Target, a bacterial DNA-binding protein of the MmcQ/YjbR family: MSFSGATEEVQWEDHLLFKVGGKIFVISALDNTAENMMSMKCDPEIFDELVESEGIVPAPYLAKAKWIAVKKNCRLKPAELKALIKTSYNLVFQKLPKRVKTEIQFPS
Starting binder, an antibody Fv with a heavy chain (HC) and a light chain (LC): VH: EVQLVESGGGLVQPGGSLRLSCVASGFTSSLYSENWVRQAPGKGLEWLSYINDSFDLIYYADSVKGRFTISRDNAKNSMYLQMNSLRAEDTAVYYCVRDDMVKDSSGTPYQRPSWGQGTLVTVSS VL: DIVMTQSPLSLPVTPGEPASISCRSSQSLRVDSNSALDWYLQKPGQSPQLLIYLASKRASGVPDRFSGSGSGTDFTLKISRVEAEDVGVYYCMQVYDLLTFGQGTRLEIK

The predicted pose of the binder on its target:
Amino acid sequence: MSFSGATEEVQWEDHLLFKVGGKIFVISALDNTAENMMSMKCDPEIFDELVESEGIVPAPYLAKAKWIAVKKNCRLKPAELKALIKTSYNLVFQKLPKRVKTEIQFPS
Amino acid sequence: EVQLVESGGGLVQPGGSLRLSCVASGFTSSLYSENWVRQAPGKGLEWLSYINDSFDLIYYADSVKGRFTISRDNAKNSMYLQMNSLRAEDTAVYYCVRDDMVKDSSGTPYQRPSWGQGTLVTVSS
Amino acid sequence: DIVMTQSPLSLPVTPGEPASISCRSSQSLRVDSNSALDWYLQKPGQSPQLLIYLASKRASGVPDRFSGSGSGTDFTLKISRVEAEDVGVYYCMQVYDLLTFGQGTRLEIK
């Protein structure tokens, strides 16, 4: 899955941070034994309903910011998970400074 | 070891403004958040504001929302609190608090806090 | 906001005797198998210093007479034998979300 200007960074040897414009939009566990598979920013309008789903909870330390954690027992279809990830990217990208957005869209 | 030094406190009249600074030095994590917390004389601790640049997050306590502005200069490893429309009840020692997301010796992640020594703000007519 | 309720608020203690401070949160602080609850001591004239993190783990340099227990919403800090240097105000603080603090427990030597 490819997003314009996305970069990745390994944290503590067991997590991958996906960033756009220096801001994190997905945290992913590298270890298949981790209970929380991914965390991402969620659309505030669907947050309360979504965290009621099996395998989706408010992200620890980030619940106020409407981030969700997706657990391994989540029953989302691959397309639904991809849509949540894209929503997180878009929410983070849209808040970047205009100059940063322009540099991502038109790299020199 | 992270060390935090606050500055910018002082005596100001009601309605005035001050800008507080917090400079971080020493070993730091790449994942961290920063807060301003105050303590009025003889009172408990009150959280005021939060910034987490990596997640593009800024929050304020209702008591200061609209009057205080938190900001950060990554190049200087510094955090700021611009305080406007100051009131007598804003008199307090102001602390910067930095939480670095780290792992302890057993590999457990936690938020490791660091506190500055505080800077006194006195709002008096 | 997560409300932290601490008791007692005043705790006079004879040196050498145990002390116990309780803290309750308005919602669960669980993160996996741990709880995001810290205990602080603020000695007179100083900034707060960390004693216990994740409810039960002692911070570096903290004497083993300090212990923390509890999970979810109910937490306890115990001092097995109070010493004169333990005087100050003890705070529980949740770090699950935006910081909130208990009211503080003033420990004094009687």
């Amino acid at each position: 899955m490819s997003f314009s200007g996305a970069t990745e960074e390994v944290q503590w040897e067991d997590h991958l941070l996906f960033k756009v414009g220096g801001k994190i939009f997905v945290i992913s566990a590298l270890d298949n034994t981790a209970e929380n598979m991914m965390s991402m920013k969620c659309d505030p309008e669907i947050f309360d309903e979504l965290v009621e789903s099996e395998g989706i909870v408010p992200a620890p330390y980030l619940a106020k910011a409407k981030w969700i954690a997706v657990k391994k027992n989540c029953r989302l279809k691959p397309a639904e998970l991809k849509a949540l990830i894209k929503t997180s990217y878009n929410l983070v990208f849209q808040k970047l400074p205009k100059r940063v957005k322009t540099e991502i869209q038109f790299p020199s | 070891e992270v060390q935090l030094v606050e500055s910018g406190g002082g005596l100001v009249q009601p309605g005035g403004s001050l800008r507080l600074s917090c400079v971080a030095s020493g070993f730091t994590s790449s994942l961290y958040s920063e807060n301003w917390v105050r303590q009025a004389p003889g009172k408990g601790l009150e959280w005021l504001s939060y910034i987490n640049d990596s997640f593009d997050l800024i929050y304020y306590a209702d008591s200061v929302k609209g009057r205080f502005t938190i900001s950060r200069d990554n190049a200087k490893n510094s955090m700021y609190l611009q305080m406007n429309s100051l009131r007598a009840e804003d008199t307090a020692v102001y602390y910067c608090v930095r939480d670095d997301m780290v792992k302890d010796s057993s590999g457990t992640p936690y938020q490791r806090p660091s506190w500055g020594q505080g800077t006194l703000v006195t709002v008096s007519s | 906001d997560i409300v932290m309720t601490q008791s007692p608020l005043s705790l006079p203690v004879t040196p050498g005797e145990p002390a116990s401070i309780s803290c309750r949160s308005s919602q669960s602080l669980r993160v996996d198998s741990n709880s995001a609850l810290d205990w602080y001591l603020q000695k007179p004239g100083q900034s707060p210093q960390l004693l216990i993190y994740l409810a039960s783990k002692r911070a570096s340099g903290v004497p083993d007479r300090f212990s923390g227990s509890g999970s979810g919403t109910d937490f306890t800090l115990k001092i097995s034998r109070v010493e004169a240097e333990d005087v100050g105000v003890y705070y529980c603080m949740q770090v699950y979300d935006l910081l909130t603090f208990g009211q503080g427990t003033r420990l004094e030597i009687k």

Residues were numbered sequentially along each chain shown. Those marked HC or LC belong to the binder; all others belong to the target. The structures and the binding outcomes below all came from computer prediction, as reasonable estimates, and nothing was measured.

The site combined a greasy patch with a good deal of charge. Ile24, Ile27, Leu62 and Trp67 formed the patch, and HC Phe55 in CDR-H2 sat against all four. Nearby, HC Asp53 paired with Lys23 through a salt bridge, while HC Leu57 and HC Tyr59 lay on Ala65 and Lys64. CDR-H1 supplied HC Ser30, hydrogen-bonded to Gln11, and HC Leu31, set against Gln11 and Leu17. In CDR-H3, HC Met101, HC Lys103 and HC Pro109 gathered around Trp12, and HC Lys103 also formed a salt bridge with Asp14. The light chain covered the edge near Pro60, Tyr61 and Lys64.

Each step below introduced one or two mutations into the incumbent, the best design up to that point.

### Step 1: HC Leu57→Lys/HC Val102→Asn

Curator note — with HC Leu57→Lys/HC Val102→Asn in place, the binder plausibly bound the target far worse, and the incumbent stayed. HC Leu57, in CDR-H2, had rested on Ala65; HC Val102, in CDR-H3, had only grazed Trp12. The mutant gave no reliable complex, so its new contacts could not be read. Placing a charged lysine where leucine had met a nonpolar alanine may have contributed, but the two mutations were not separated.

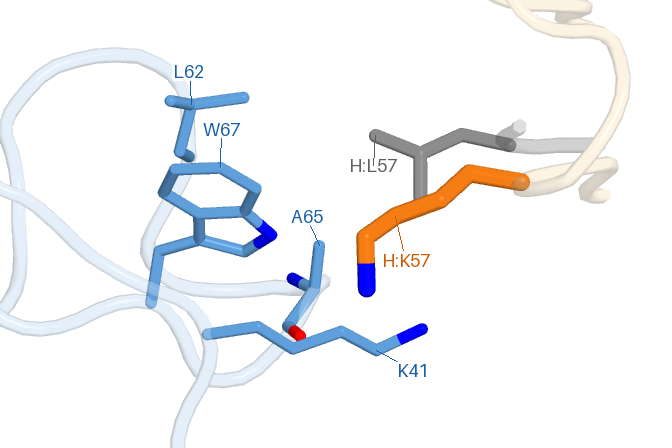
HC Leu57→Lys laid onto the earlier design's pose, with the old side chain in gray, the new one in orange and target residues Lys41, Leu62, Ala65 and Trp67 in blue. In every panel, a dashed line is a polar contact in that particular model; the discussion ignores those that don't recur across predictions.

### Step 2: HC Leu31→Pro

Carrying HC Leu31→Pro, the binder was predicted to be severely impaired in binding relative to the incumbent, which was kept. HC Leu31, in CDR-H1, had packed against Gln11 and Leu17. Again the model settled on no dependable arrangement. Proline is smaller than leucine and stiffens the backbone, so the loop may no longer have offered the same nonpolar surface.

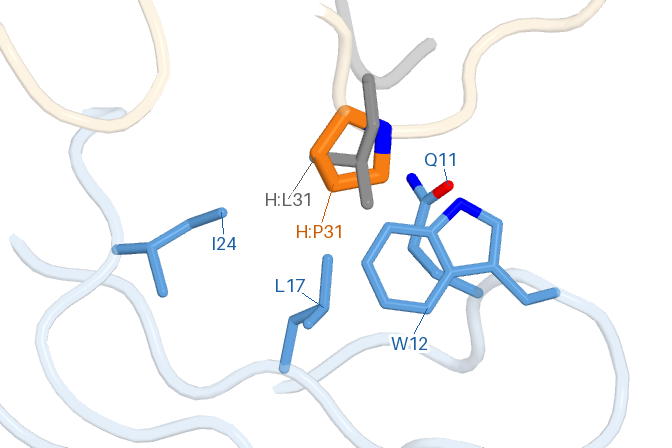
HC Leu31→Pro, with target residues Gln11, Trp12, Leu17 and Ile24.

### Step 3: HC Ser30→Pro

HC Ser30→Pro, within the binding region, had a roughly neutral predicted influence on binding, and the incumbent was retained. HC Ser30, next door in CDR-H1, had made a hydrogen bond to Gln11. Proline lost that bond but packed against the same residue. The new contact may have made up for the old one.

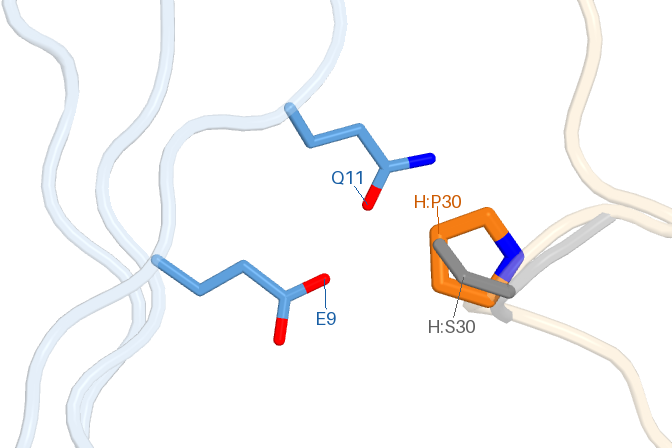
HC Ser30→Pro, with target residues Glu9 and Gln11.

### Step 4: HC Pro109→Phe

Predicted binding with HC Pro109→Phe improved, and the mutation was carried forward. HC Pro109, in CDR-H3, had touched Trp12 alone; phenylalanine reached both Trp12 and His15. HC Leu31 also gained contact with Trp12, while HC Lys103 gave up its packing there. The larger, aromatic side chain probably suited a surface made of two aromatic residues.

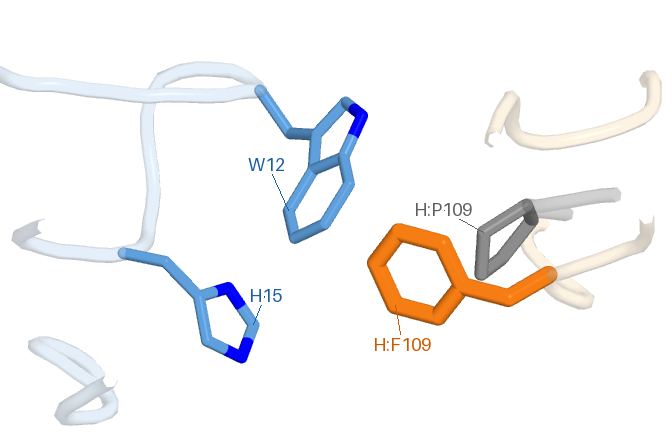
HC Pro109→Phe, with target residues Trp12 and His15.

### Step 5: HC Tyr59→Phe

Curator note — with HC Tyr59→Phe in place, the binder plausibly bound the target worse, so the tyrosine stayed. HC Tyr59, in CDR-H2, lay on Lys64, and phenylalanine did the same. The listed contacts therefore did not explain the loss. Since the two side chains differ only by a hydroxyl, that polar group presumably mattered.

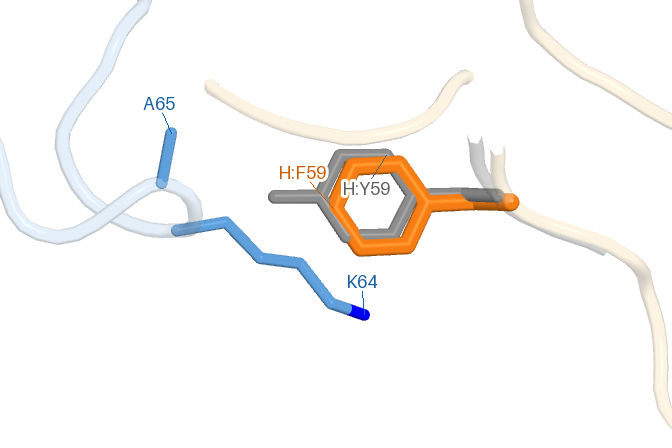
HC Tyr59→Phe, with target residues Lys64 and Ala65.

### Step 6: HC Ser30→Arg

Carrying HC Ser30→Arg, the binder was predicted to be impaired in binding relative to the incumbent, which remained in place. The serine's hydrogen bond to Gln11 gave way to packing and a salt bridge with Glu9. The arginine also came close to Lys19, another positive charge. That repulsion may have offset the gain from Glu9.

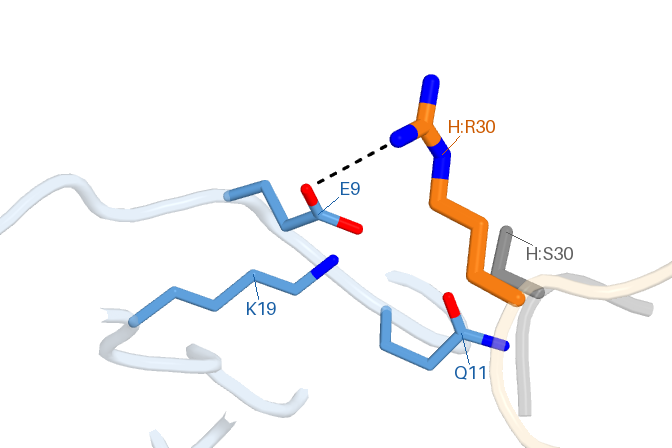
HC Ser30→Arg, with target residues Glu9, Gln11 and Lys19.

### Step 7: HC Ser54→Asp/LC Val95→Pro

HC Ser54→Asp/LC Val95→Pro, within the binding region, favored binding to the target in the prediction, and both mutations were carried forward. In CDR-H2, residue 54 kept its backbone-to-backbone hydrogen bond with Ile24 and its packing there. In CDR-L3, residue 95 grazed Tyr61 before and after. Elsewhere, HC Ser30 lost its hydrogen bond to Gln11. These contacts did not account for the gain; a negative charge near the target's Lys19 and Lys23 may have helped, but neither mutation was tested alone.

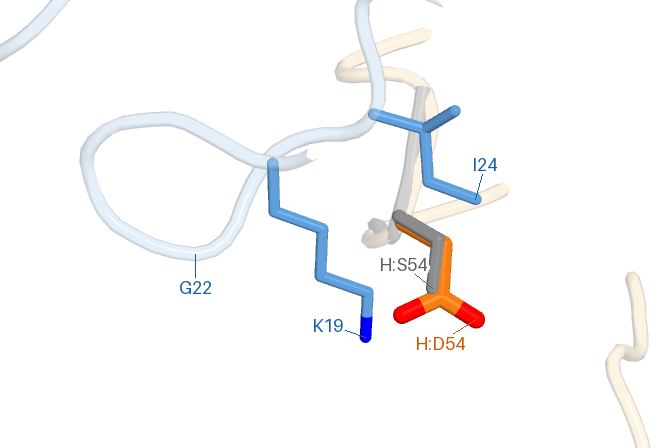
HC Ser54→Asp, with target residues Lys19, Gly22 and Ile24.

### Step 8: HC Phe109→Pro

Predicted binding with HC Phe109→Pro, which restored the starting residue, worsened greatly, and the phenylalanine was kept. Proline still packed on Trp12 but lost His15. HC Leu31 dropped its contacts with Trp12 and Ile24, and the backbone of HC Met101 lost a hydrogen bond to Trp12. New contacts appeared too: HC Lys103 on Trp12, LC Val31 on Tyr61, and a salt bridge from LC Asp1 to Lys64. They evidently did not compensate for the missing aromatic bulk.

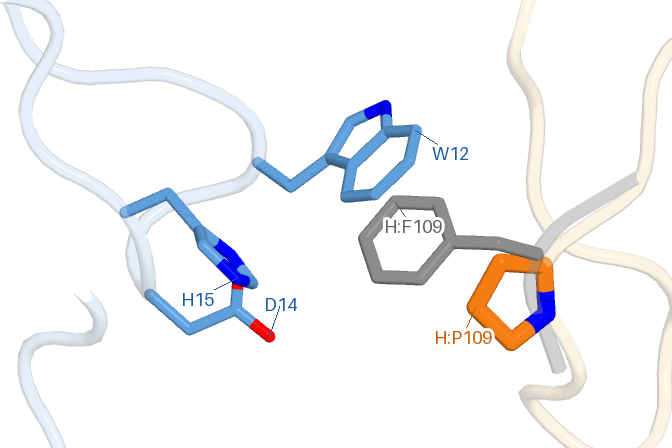
HC Phe109→Pro, with target residues Trp12, Asp14 and His15.

### Step 9: HC Tyr59→Glu

Curator note — with HC Tyr59→Glu in place, the binder plausibly bound the target worse, and the incumbent stood. By now HC Tyr59 packed on Lys64 and its side chain hydrogen-bonded to the backbone of Ala65. Glutamate barely met Lys64, despite its opposite charge. LC Asp1 gained a salt bridge with Lys64, while HC Asp56 lost its packing on Lys23. Charge alone was probably no substitute for a broad ring bearing a hydroxyl.

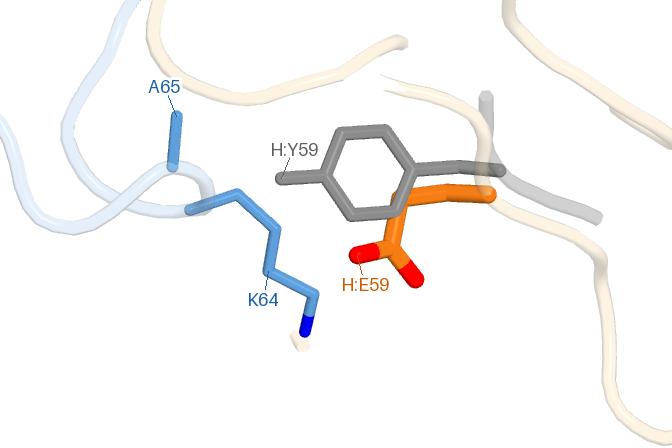
HC Tyr59→Glu, with target residues Lys64 and Ala65.

### Step 10: LC Leu98→Phe

Carrying LC Leu98→Phe, the binder was predicted to be about unchanged in binding relative to the incumbent, and leucine was retained. Both side chains, in CDR-L3, packed on Lys64. LC Asp32 also picked up a contact with Glu35. Either nonpolar group apparently served equally well against the lysine.

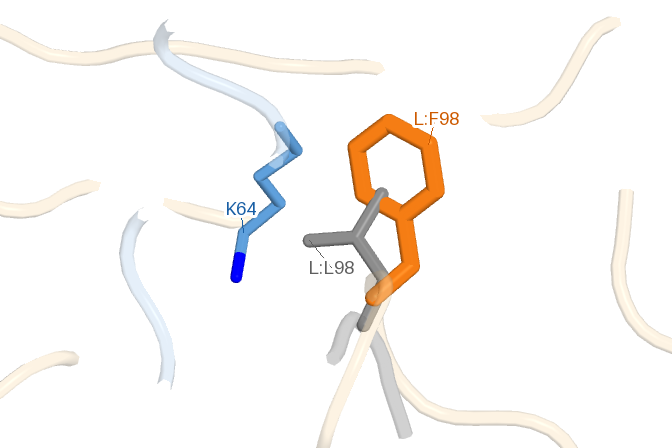
LC Leu98→Phe, with target residue Lys64.

### Step 11: LC Pro95→Glu

LC Pro95→Glu, within the binding region, had a roughly neutral predicted influence on binding, and the proline stayed. Residue 95 hardly touched Tyr61 with either side chain. With so little contact to alter, even a new negative charge probably had little effect.

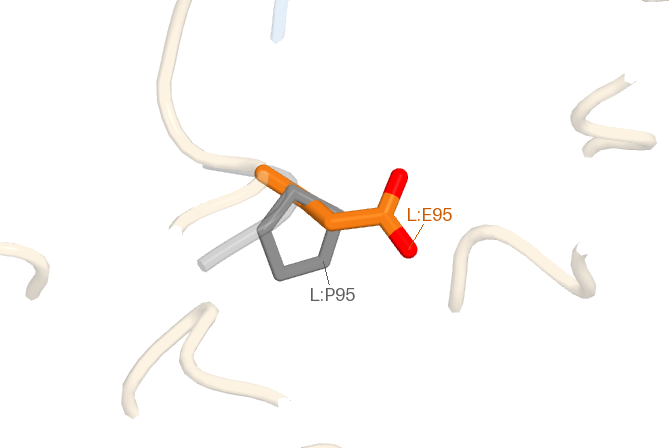
LC Pro95→Glu, with no target residue close enough to be drawn.

### Step 12: LC Tyr96→Ile

Predicted binding with LC Tyr96→Ile improved, and the isoleucine was carried forward. In the incumbent, LC Tyr96, in CDR-L3, made only slight contact with Tyr61, and so did its replacement. The one listed gain was LC Asp32 packing on Glu35, which had also appeared in step 10 without any clear benefit. The contacts therefore left this improvement unexplained.

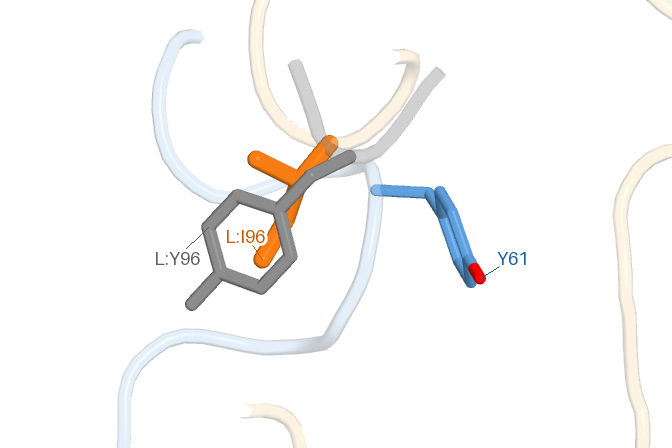
LC Tyr96→Ile, with target residue Tyr61.

### Step 13: HC Asp53→Asn/HC Lys103→Pro

Curator note — with HC Asp53→Asn/HC Lys103→Pro in place, the binder plausibly bound the target worse, and neither mutation was kept. HC Asp53 had held Lys23 through a backbone hydrogen bond and a salt bridge; asparagine kept the backbone bond but offered only a hydrogen bond in place of the salt bridge. HC Lys103 had formed a salt bridge with Asp14, whereas proline merely grazed Trp12. Losing two charge pairs probably hurt, though the share owed to each was not resolved.

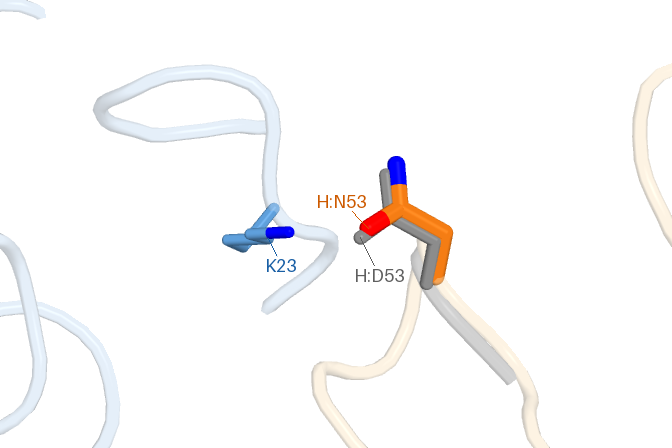
HC Asp53→Asn, with target residue Lys23.

### Step 14: HC Phe55→Glu

Carrying HC Phe55→Glu, the binder was predicted to be severely impaired in binding relative to the incumbent, which was kept. HC Phe55 had filled the patch of Ile24, Ile27, Leu62 and Trp67. Glutamate held no lasting contact, and the whole pose shifted. HC Leu31 left Gln11, Trp12 and Leu17 for Leu62, HC Tyr50 moved onto Lys64, and HC Asp54 formed a salt bridge with Lys41. A charged side chain was presumably a poor match for so greasy a patch.

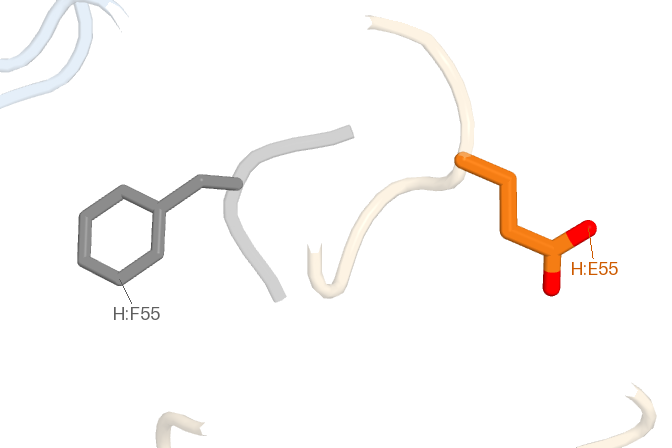
HC Phe55→Glu, with the old binder laid onto the new pose and no target residue close enough to be drawn.

### Step 15: HC Lys103→Arg

HC Lys103→Arg, within the binding region, strongly disfavored binding to the target in the prediction, and the lysine stayed. It had formed a salt bridge with Asp14. The arginine version yielded no trustworthy pose, so its contacts could not be compared. Because arginine is also positive, charge did not explain the loss; its greater size may have.

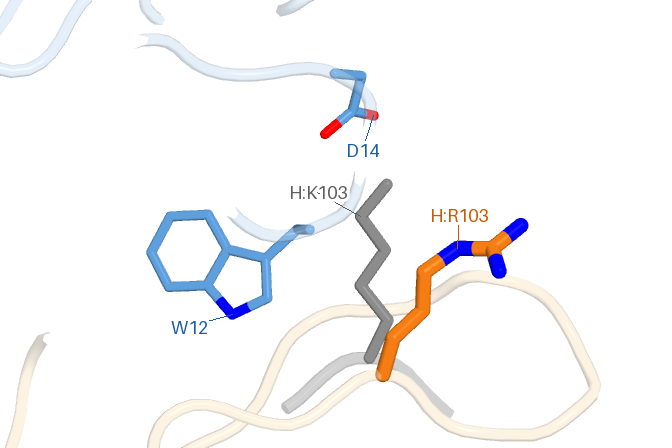
HC Lys103→Arg laid onto the earlier design's pose, with target residues Trp12 and Asp14.

### The final design

The last incumbent carried HC Pro109→Phe, HC Ser54→Asp, LC Val95→Pro and LC Tyr96→Ile, and was predicted to bind far better than the starting binder.

Final binder: VH: EVQLVESGGGLVQPGGSLRLSCVASGFTSSLYSENWVRQAPGKGLEWLSYINDDFDLIYYADSVKGRFTISRDNAKNSMYLQMNSLRAEDTAVYYCVRDDMVKDSSGTFYQRPSWGQGTLVTVSS VL: DIVMTQSPLSLPVTPGEPASISCRSSQSLRVDSNSALDWYLQKPGQSPQLLIYLASKRASGVPDRFSGSGSGTDFTLKISRVEAEDVGVYYCMQPIDLLTFGQGTRLEIK

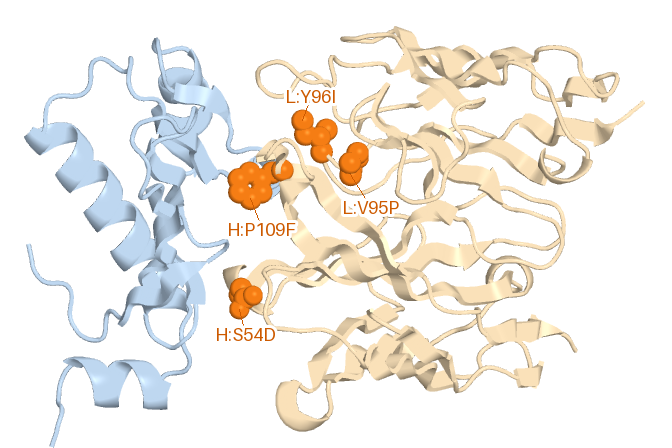
The whole final complex, with the target in pale blue, the binder in pale orange and the side chains that differ from the start shown as orange spheres.

### What this target wants from a binder

The predictions favored a heavy chain that filled the greasy patch and matched the charges around it. HC 55 called for a large nonpolar side chain: phenylalanine met Ile24, Ile27, Leu62 and Trp67, and glutamate failed badly. HC 31 favored leucine over proline. HC 109 favored phenylalanine over proline in both backgrounds tried, against Trp12 and His15. HC 59 favored tyrosine, whose ring and hydroxyl both seemed useful, since phenylalanine and glutamate each did worse.

Among the charged positions, HC 103 favored lysine opposite Asp14, and arginine was no safe substitute. Aspartate at HC 53 suited Lys23, although its replacement was tested only alongside a change at HC 103. Aspartate at HC 54 was promising but arrived together with LC Val95→Pro. Leucine at HC 57 fitted Ala65, and its loss was likewise tested only in a pair.

Other positions were more forgiving. HC 30 accepted serine or proline, but arginine, close to Lys19, did worse. LC 98 accepted leucine or phenylalanine, and LC 95 proline or glutamate. LC 96 favored isoleucine over tyrosine for reasons the contacts did not show. Overall, the predictions advised against putting charge into the greasy patch, adding positive charge beside the target's lysines, or giving up the aromatic groups at HC 55, HC 59 and HC 109.